The surface this antibody Fv covers on cytochrome c556 is built from two helical stretches and the loops that follow them. It combines small residues and phenylalanines with a scattering of lysines and a loop glutamate.

Target sequence: MKLKHLILAAIAPTLVAGTGLAYAQFKKPEDAIKYRQSAFTVMANSFGKIAAVVKGEAPFNKDEVAKNAAVVAMISTLPWQAFGPGTEGGNALPGVWSDNAKFKAAGEKMQLAVASLNTAAQSGDQEAIKKAFGAAGATCKGCHDDFKKK

Starting Fv: VH: QVQLQQSGPRLVRPSQTLSLTCAISGDSVDSYLSDWSWIRQSPSRGLEWLGRTMPFEPGGDDYAVSVKSRITVNPDTSRNQFTLQLNSVTPEDTALYYCARREFGFLPDEKEKYYWGQGTLVTVSS VL: QSALTQPASVSGSPGQSITISCTGTSSDVGGYRYFSWYQQHPDKAPKVLLYEVSKRPSGVSSRFSGSKSGNTASLTISGLQAEDQADYHCSSYAGSSGYVFGGGTKLTVL

Structure prediction before any mutation:
Amino acid sequence: MKLKHLILAAIAPTLVAGTGLAYAQFKKPEDAIKYRQSAFTVMANSFGKIAAVVKGEAPFNKDEVAKNAAVVAMISTLPWQAFGPGTEGGNALPGVWSDNAKFKAAGEKMQLAVASLNTAAQSGDQEAIKKAFGAAGATCKGCHDDFKKK
Amino acid sequence: QVQLQQSGPRLVRPSQTLSLTCAISGDSVDSYLSDWSWIRQSPSRGLEWLGRTMPFEPGGDDYAVSVKSRITVNPDTSRNQFTLQLNSVTPEDTALYYCARREFGFLPDEKEKYYWGQGTLVTVSS
Amino acid sequence: QSALTQPASVSGSPGQSITISCTGTSSDVGGYRYFSWYQQHPDKAPKVLLYEVSKRPSGVSSRFSGSKSGNTASLTISGLQAEDQADYHCSSYAGSSGYVFGGGTKLTVL
Repeated sequence: MKLKHLILAAIAPTLVAGTGLAYAQFKKPEDAIKYRQSAFTVMANSFGKIAAVVKGEAPFNKDEVAKNAAVVAMISTLPWQAFGPGTEGGNALPGVWSDNAKFKAAGEKMQLAVASLNTAAQSGDQEAIKKAFGAAGATCKGCHDDFKKK
Repeated sequence: QVQLQQSGPRLVRPSQTLSLTCAISGDSVDSYLSDWSWIRQSPSRGLEWLGRTMPFEPGGDDYAVSVKSRITVNPDTSRNQFTLQLNSVTPEDTALYYCARREFGFLPDEKEKYYWGQGTLVTVSS
Repeated sequence: QSALTQPASVSGSPGQSITISCTGTSSDVGGYRYFSWYQQHPDKAPKVLLYEVSKRPSGVSSRFSGSKSGNTASLTISGLQAEDQADYHCSSYAGSSGYVFGGGTKLTVL
């Protein structure tokens, strides 16, 4: 509903996805694949910097952890629009499309977990950050185990 | 049950490249909750950590200073393994080589898990 | 040469407690939280006893405990048993140097 301002136009797909944006962004399926892979790369880089702190391999710096957690949370909202029909490929298994409800649930679980990590990071509470980081990592693994090529 | 199985040559000539493989069963090498390392042991140097590949930082490998100019650790998701390549070996590289996995425990009460390969004794000599 | 200093050997009798020290610098033991102890029996791979100074993996007895203050860490083994006879290695994260090990301590149970 939120994207009509979007509007559009033309087009009312009954999809509740942001109106008109998903197809307008991607001229070819290859562009969607590049988009989602790039988004995951950015997330993984920032998540990895938090991992170093949690692992005891980097000193705790509240501002740096908070910055990286905010990046993870923001970017975590982006890849899903690039998994529309016709975008099969990359490292994604067919189950992304054939069992799409399970895929969407896994994505939503990951988004909630990284949002909680962002909240913990803003507090500066190192134990809360470690717990939230672990929960977020588990959701990444859970989705990859079911939906990502080895 | 996760297992690490090593393979590779037992004899390598000086100046050649030492290549070892660590095959993984029971989980995937691209698990985001693990680091995958090579460690060696010799009578003269004891235990030495050589390097690791890290699933949270693709291409962000981490290597010991003593071998950094000569070493590569590579994951291979298609074969579910990771490899050690150590270039320009000398007799000082003679050692018992281990691959190892550190699996992080991030959930409450979850403990880290550690897995080791069986070891491969590599001799570097003419 | 080993980055971290351990005594070459220690001994104790069954039932006693012993402590093994591991000394580094502010660039390793004193600088990072990740610090580990390994137990190694003859002809076997090392086994992690403690990680992050004092945390035990599953299956490791509570007789093994660890602490760290400044640049020095300690492994304490209480209630010594014959199977504790082994080599013990410490290891610390060391930043751009990666991980570093001590030279090892041979524990003899008398």

Every structure and outcome here is a computed prediction of binding, not a measurement. Numbering runs sequentially along each chain, and residues marked heavy or light belong to the binder. Each round edits the incumbent, the best design so far.

The first round pairs heavy Phe56Ser with light Tyr93Asn and ranks far lower than the start. Heavy Phe56, in CDR-H2, only grazes target Ala44 and Asn45, while light Tyr93, in CDR-L3, lies against target Glu57. Both rings give way to small polar groups, but the variant cannot be placed reliably on the target, and this round alone cannot apportion the loss.

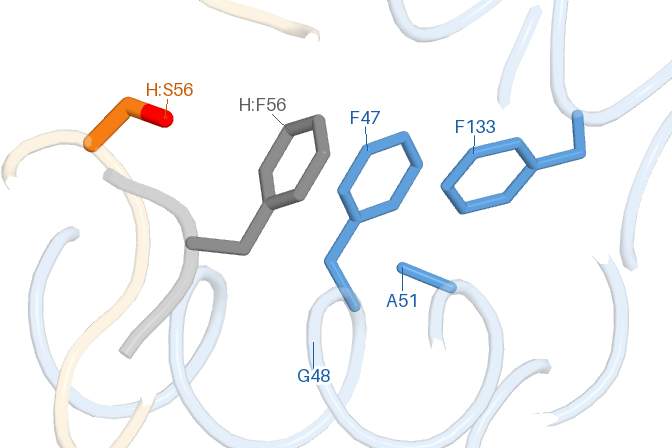
Heavy Phe56Ser, overlaid on the earlier pose, with the old side chain gray, the new one orange, and target Phe47, Gly48, Ala51 and Phe133 blue. These views use one predicted model apiece and draw its polar contacts as dashes; the text counts only contacts that most of the models share.

Heavy Asp30Gln, in round two, underperforms badly in silico. The CDR-H1 aspartate forms a salt bridge with target Lys148. Glutamine can still hydrogen-bond, but it is longer and neutral, and no dependable pose emerges, so the charge pair probably helps locate this loop.

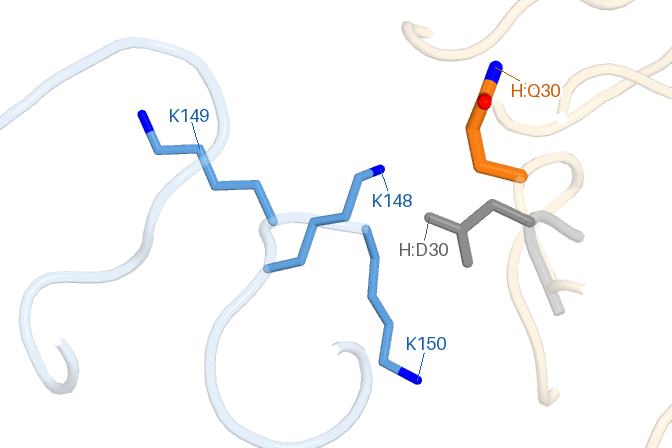
Heavy Asp30Gln beside target Lys148, Lys149 and Lys150.

Round three combines heavy Phe56Leu with light Arg33Tyr, and the pair ranks lower. In the incumbent, light Arg33 of CDR-L1 hydrogen-bonds to the backbone of target Val54 and rests on Gly56. A rigid tyrosine may not reproduce that reach, but the variant's placement is uncertain, and losing the ring at heavy 56 could equally be responsible.

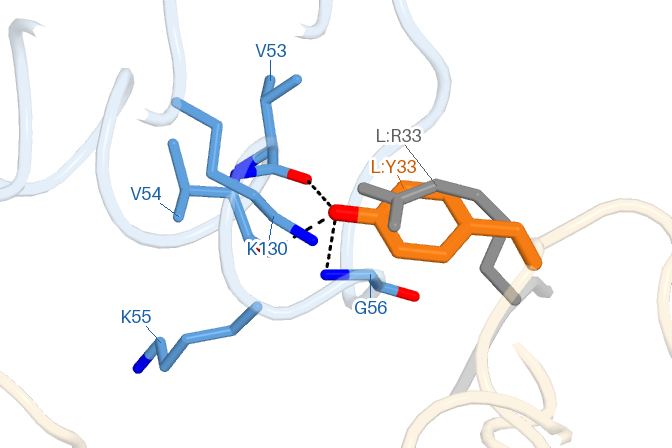
Light Arg33Tyr with target Val54, Lys55, Gly56 and Lys130.

In round four, light Tyr93Asn on its own ranks far lower. The ring that lay against target Glu57 is gone, and the model cannot settle on a complex. Asparagine is presumably too short to support the glutamate in the same way. This edit is enough for a drop like that of round one, though that does not show the serine to be harmless.

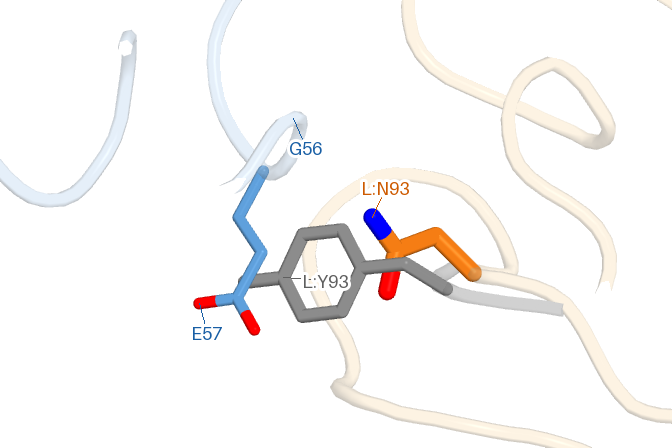
Light Tyr93Asn, overlaid on the earlier pose, near target Gly56 and Glu57.

Round five brings heavy Leu33Pro, light Tyr32Glu and light Arg33Gln, which together underperform by a wide margin in silico. Beforehand, heavy Leu33 brushes target Gly137, light Tyr32 skims the target loop from Gly56 to Ala58, and light Arg33 holds the backbone of target Val54. Proline might distort CDR-H1, and a new carboxylate might repel target Glu57, but without a trustworthy pose both ideas remain conjecture.

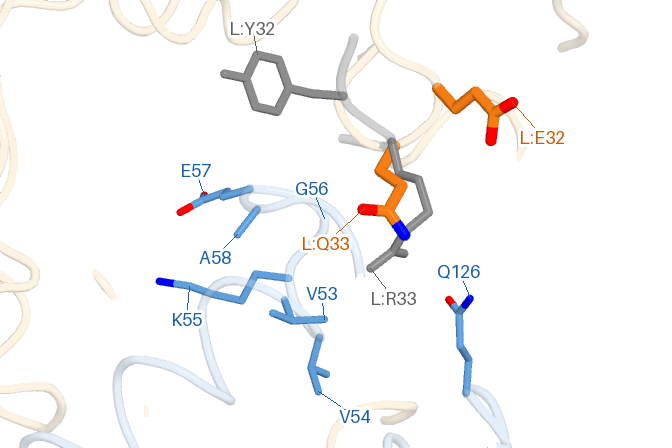
Light Arg33Gln and Tyr32Glu, overlaid on the earlier pose, along target Val53 to Ala58.

Heavy Phe56Met, alone in round six, ranks lower. Methionine is hydrophobic but flexible, and the variant has no well-defined binding geometry. The phenylalanine's faint contacts with target Ala44 and Asn45 hardly explain this; its flat ring may help shape the CDR.

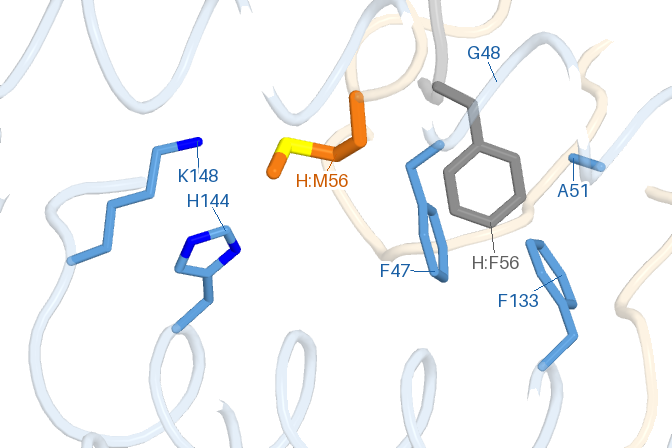
Heavy Phe56Met, overlaid on the earlier pose, with target Phe47, Gly48, Ala51 and Phe133.

With heavy Arg52Asn, round seven ranks far below the incumbent, which is still the starting design. This CDR-H2 arginine forms a salt bridge with target Glu57 while sitting near the like charge of target Lys55. Asparagine would remove both the attraction and the repulsion, and the pose becomes unreliable, suggesting that the bridge matters more.

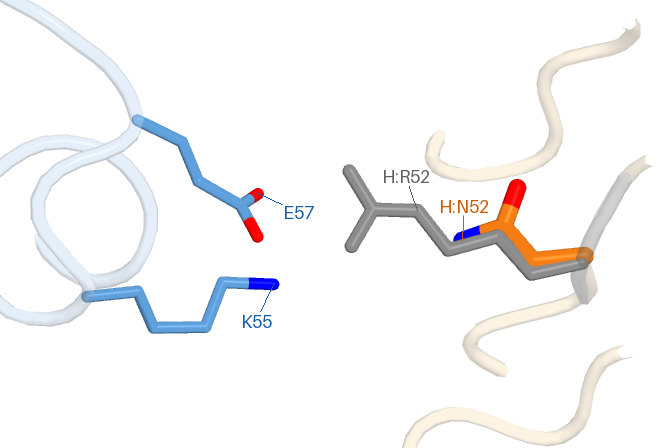
Heavy Arg52Asn, overlaid on the earlier pose, facing target Lys55 and Glu57.

Round eight makes heavy Tyr32Phe and heavy Phe56Tyr, and it outperforms the incumbent in silico. Where heavy Tyr32 just reached target His144, phenylalanine nestles against target Phe47, Gly137, Cys140 and Lys141, a largely nonpolar patch that plausibly prefers a ring without a hydroxyl. Heavy Tyr56 keeps the ring that the earlier substitutions there removed and adds a hydrogen bond to target Lys55. Either edit could account for the gain, and both are carried forward.

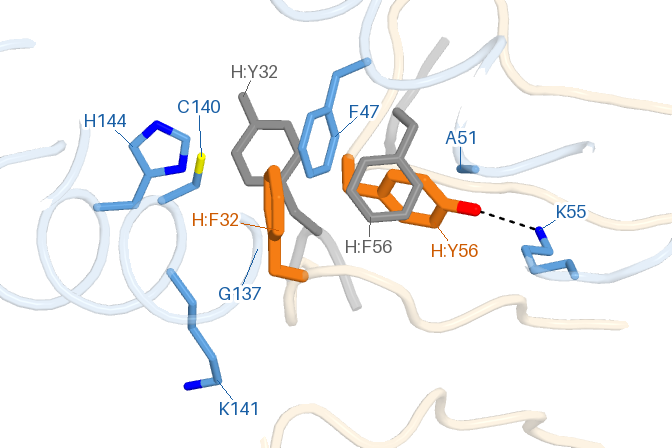
Heavy Tyr32Phe and Phe56Tyr among target Phe47, Lys55, Gly137, Cys140, Lys141 and His144.

Heavy Arg102Thr follows in round nine and ranks far lower. In the incumbent, this CDR-H3 arginine pairs with target Glu57, lies along target Lys55 despite their shared charge, and hydrogen-bonds to that lysine's backbone. Threonine keeps no persistent contact with the target, apparently lacking both the length and the charge for the job.

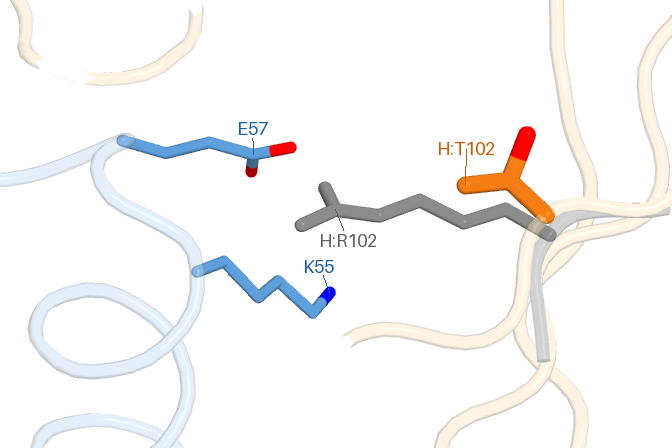
Heavy Arg102Thr opposite target Lys55 and Glu57.

Round ten introduces heavy Phe32Asp, Arg52Glu and Gly105Tyr, a combination that severely underperforms in silico. No credible pose results, so the old contacts are the only guide. Aspartate would bring charge into the patch around target Phe47, glutamate would face target Glu57 with a like charge, and tyrosine adds bulk where glycine had no lasting contact. Any of them could contribute.

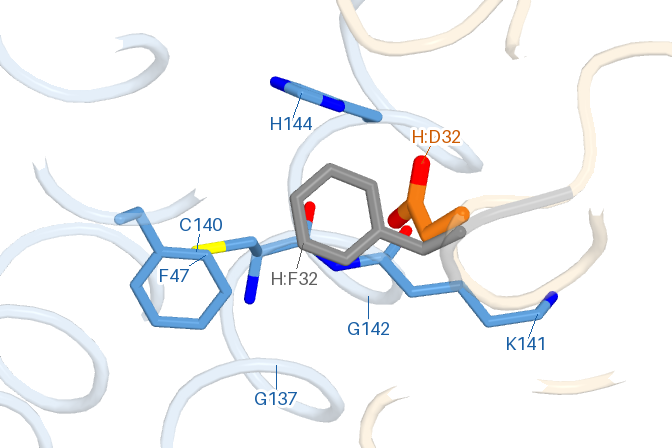
Heavy Phe32Asp, overlaid on the earlier pose, with target Phe47, Gly137, Cys140 and Lys141.

In round eleven, heavy Glu57Arg ranks far higher and becomes part of the incumbent. The residue sits against target Gly48 both before and after, so the contacts do not explain a change this large. Arginine's longer chain may cover the helix better where glycine leaves it exposed, or the charge reversal may act within the antibody itself.

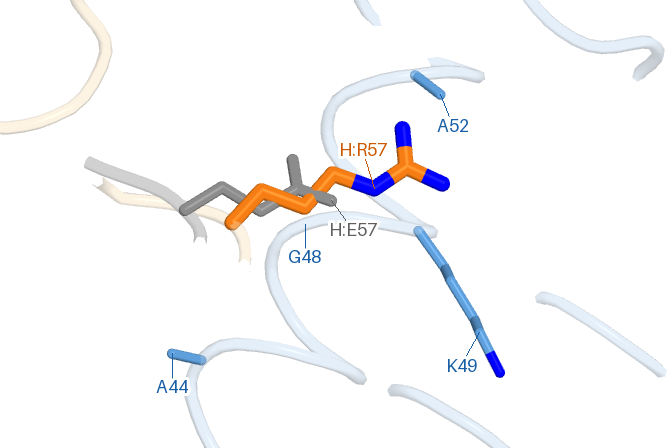
Heavy Glu57Arg near target Ala44, Gly48, Lys49 and Ala52.

Heavy Met54Leu, light Gly31Arg and light Arg33Leu make up round twelve, which ranks higher. Light Arg33 by now only skirts the target loop, whereas leucine settles onto target Gly56, Ala58 and Pro59, a natural surface for an aliphatic side chain. Heavy 54 gives up a marginal contact with target Lys55, and light 31 has no stable contact in either form. Elsewhere, heavy Pro58 gains packing against target Asn45, and light Tyr34 loses its backbone hydrogen bond to target Gly56. Light Leu33 offers the most visible explanation, but no variant isolates it, and all three edits are kept.

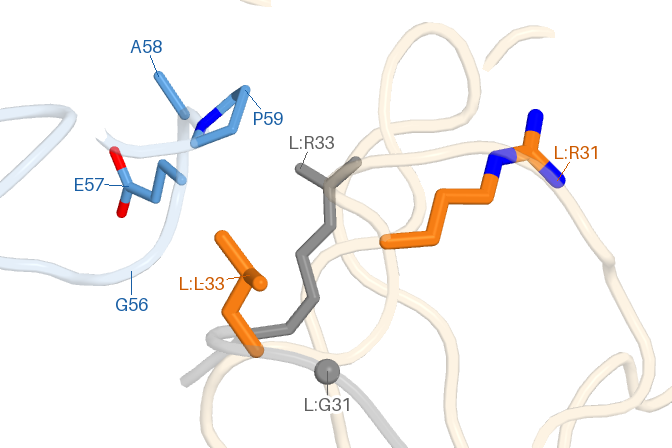
Light Arg33Leu and Gly31Arg beside target Gly56, Glu57, Ala58 and Pro59.

Round thirteen, with heavy Leu33Phe, heavy Arg57Tyr and light Tyr34Arg, ranks much lower. Both new rings keep their predecessors' contacts and extend them: heavy 33 adds target Gly137 to Phe47 and Phe133, and heavy 57 adds target Asn45 to Gly48 and Lys49. Light 34 trades its hydrogen bond to target Lys130 for bonds to the backbone of target Lys55 and Gly56.

The cost may lie nearby. Packing is lost between heavy Pro58 and target Asn45, heavy Arg102 and target Lys55, and light Leu33 and target Gly56, while heavy Arg52 and Arg102 now sit close to the positive charge of target Lys55. Local gains seem to come with a poorer overall fit, though no single edit can be blamed.

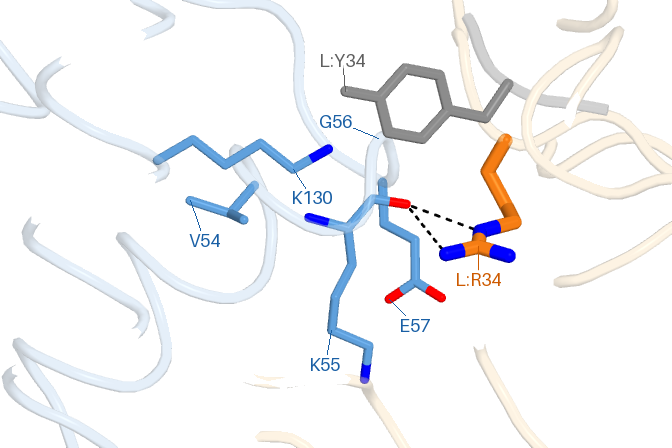
Light Tyr34Arg with target Val54 to Glu57 and Lys130.

Light Tyr34Ser, in round fourteen, ranks about level with the incumbent and is not adopted. Tyrosine covers target Lys55 and Gly56 and hydrogen-bonds to target Lys130, while serine scarcely reaches Gly56. Heavy Pro58 also lets go of target Asn45, and light Leu33 of target Gly56. New packing may compensate, with light Tyr32 against target Glu57 and Ala58, and heavy Thr77 against target Lys150.

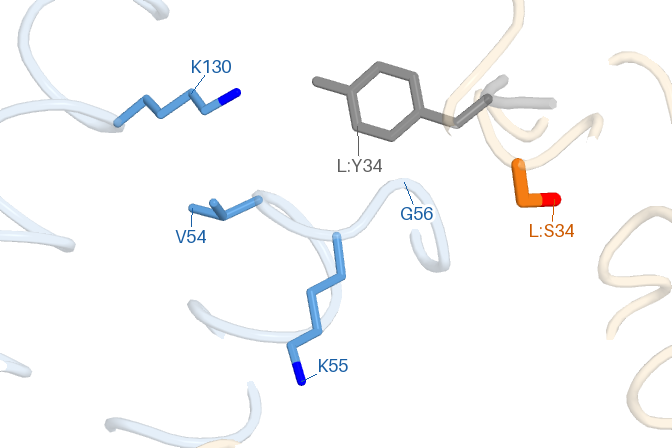
Light Tyr34Ser with target Val54, Lys55, Gly56 and Lys130.

The best design overall is that of round twelve, carrying heavy Tyr32Phe, Met54Leu, Phe56Tyr and Glu57Arg with light Gly31Arg and Arg33Leu. It ranks far higher than the start, and its interface is predicted with confidence.

Final Fv: VH: QVQLQQSGPRLVRPSQTLSLTCAISGDSVDSFLSDWSWIRQSPSRGLEWLGRTLPYRPGGDDYAVSVKSRITVNPDTSRNQFTLQLNSVTPEDTALYYCARREFGFLPDEKEKYYWGQGTLVTVSS VL: QSALTQPASVSGSPGQSITISCTGTSSDVGRYLYFSWYQQHPDKAPKVLLYEVSKRPSGVSSRFSGSKSGNTASLTISGLQAEDQADYHCSSYAGSSGYVFGGGTKLTVL

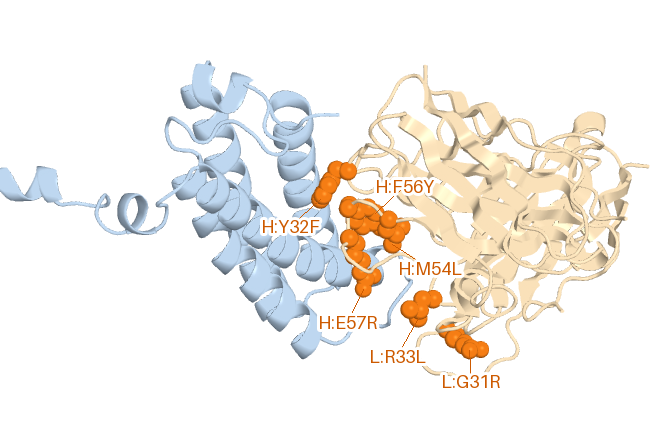
The final complex, with the target pale blue, the binder pale orange, and side chains that differ from the start as orange spheres.

The predictions favor a binder that surrounds target Glu57, with arginines at heavy 52 and 102 for salt bridges and a tyrosine at light 93 for packing. They also favor an aspartate at heavy 30, facing target Lys148. The single replacement tried at each of these positions sharply lowers predicted binding. Light Tyr99 hydrogen-bonds to the same glutamate, heavy Asp35 and light Glu52 pair with target Lys55 and Lys130 respectively, and heavy Phe104 and Phe106 cover the helices, although none of these is tested.

Arginine is strongly preferred to glutamate at heavy 57. On the evidence of combined edits, the model also favors a nonpolar ring at heavy 32, a hydrogen-bonding ring at heavy 56 and an aliphatic side chain at light 33, while light 34 tolerates serine. The changes to avoid are neutralizing the tested salt bridges, stripping the rings from heavy 56 or light 93, and, more tentatively, adding local contacts at the expense of the packing around them.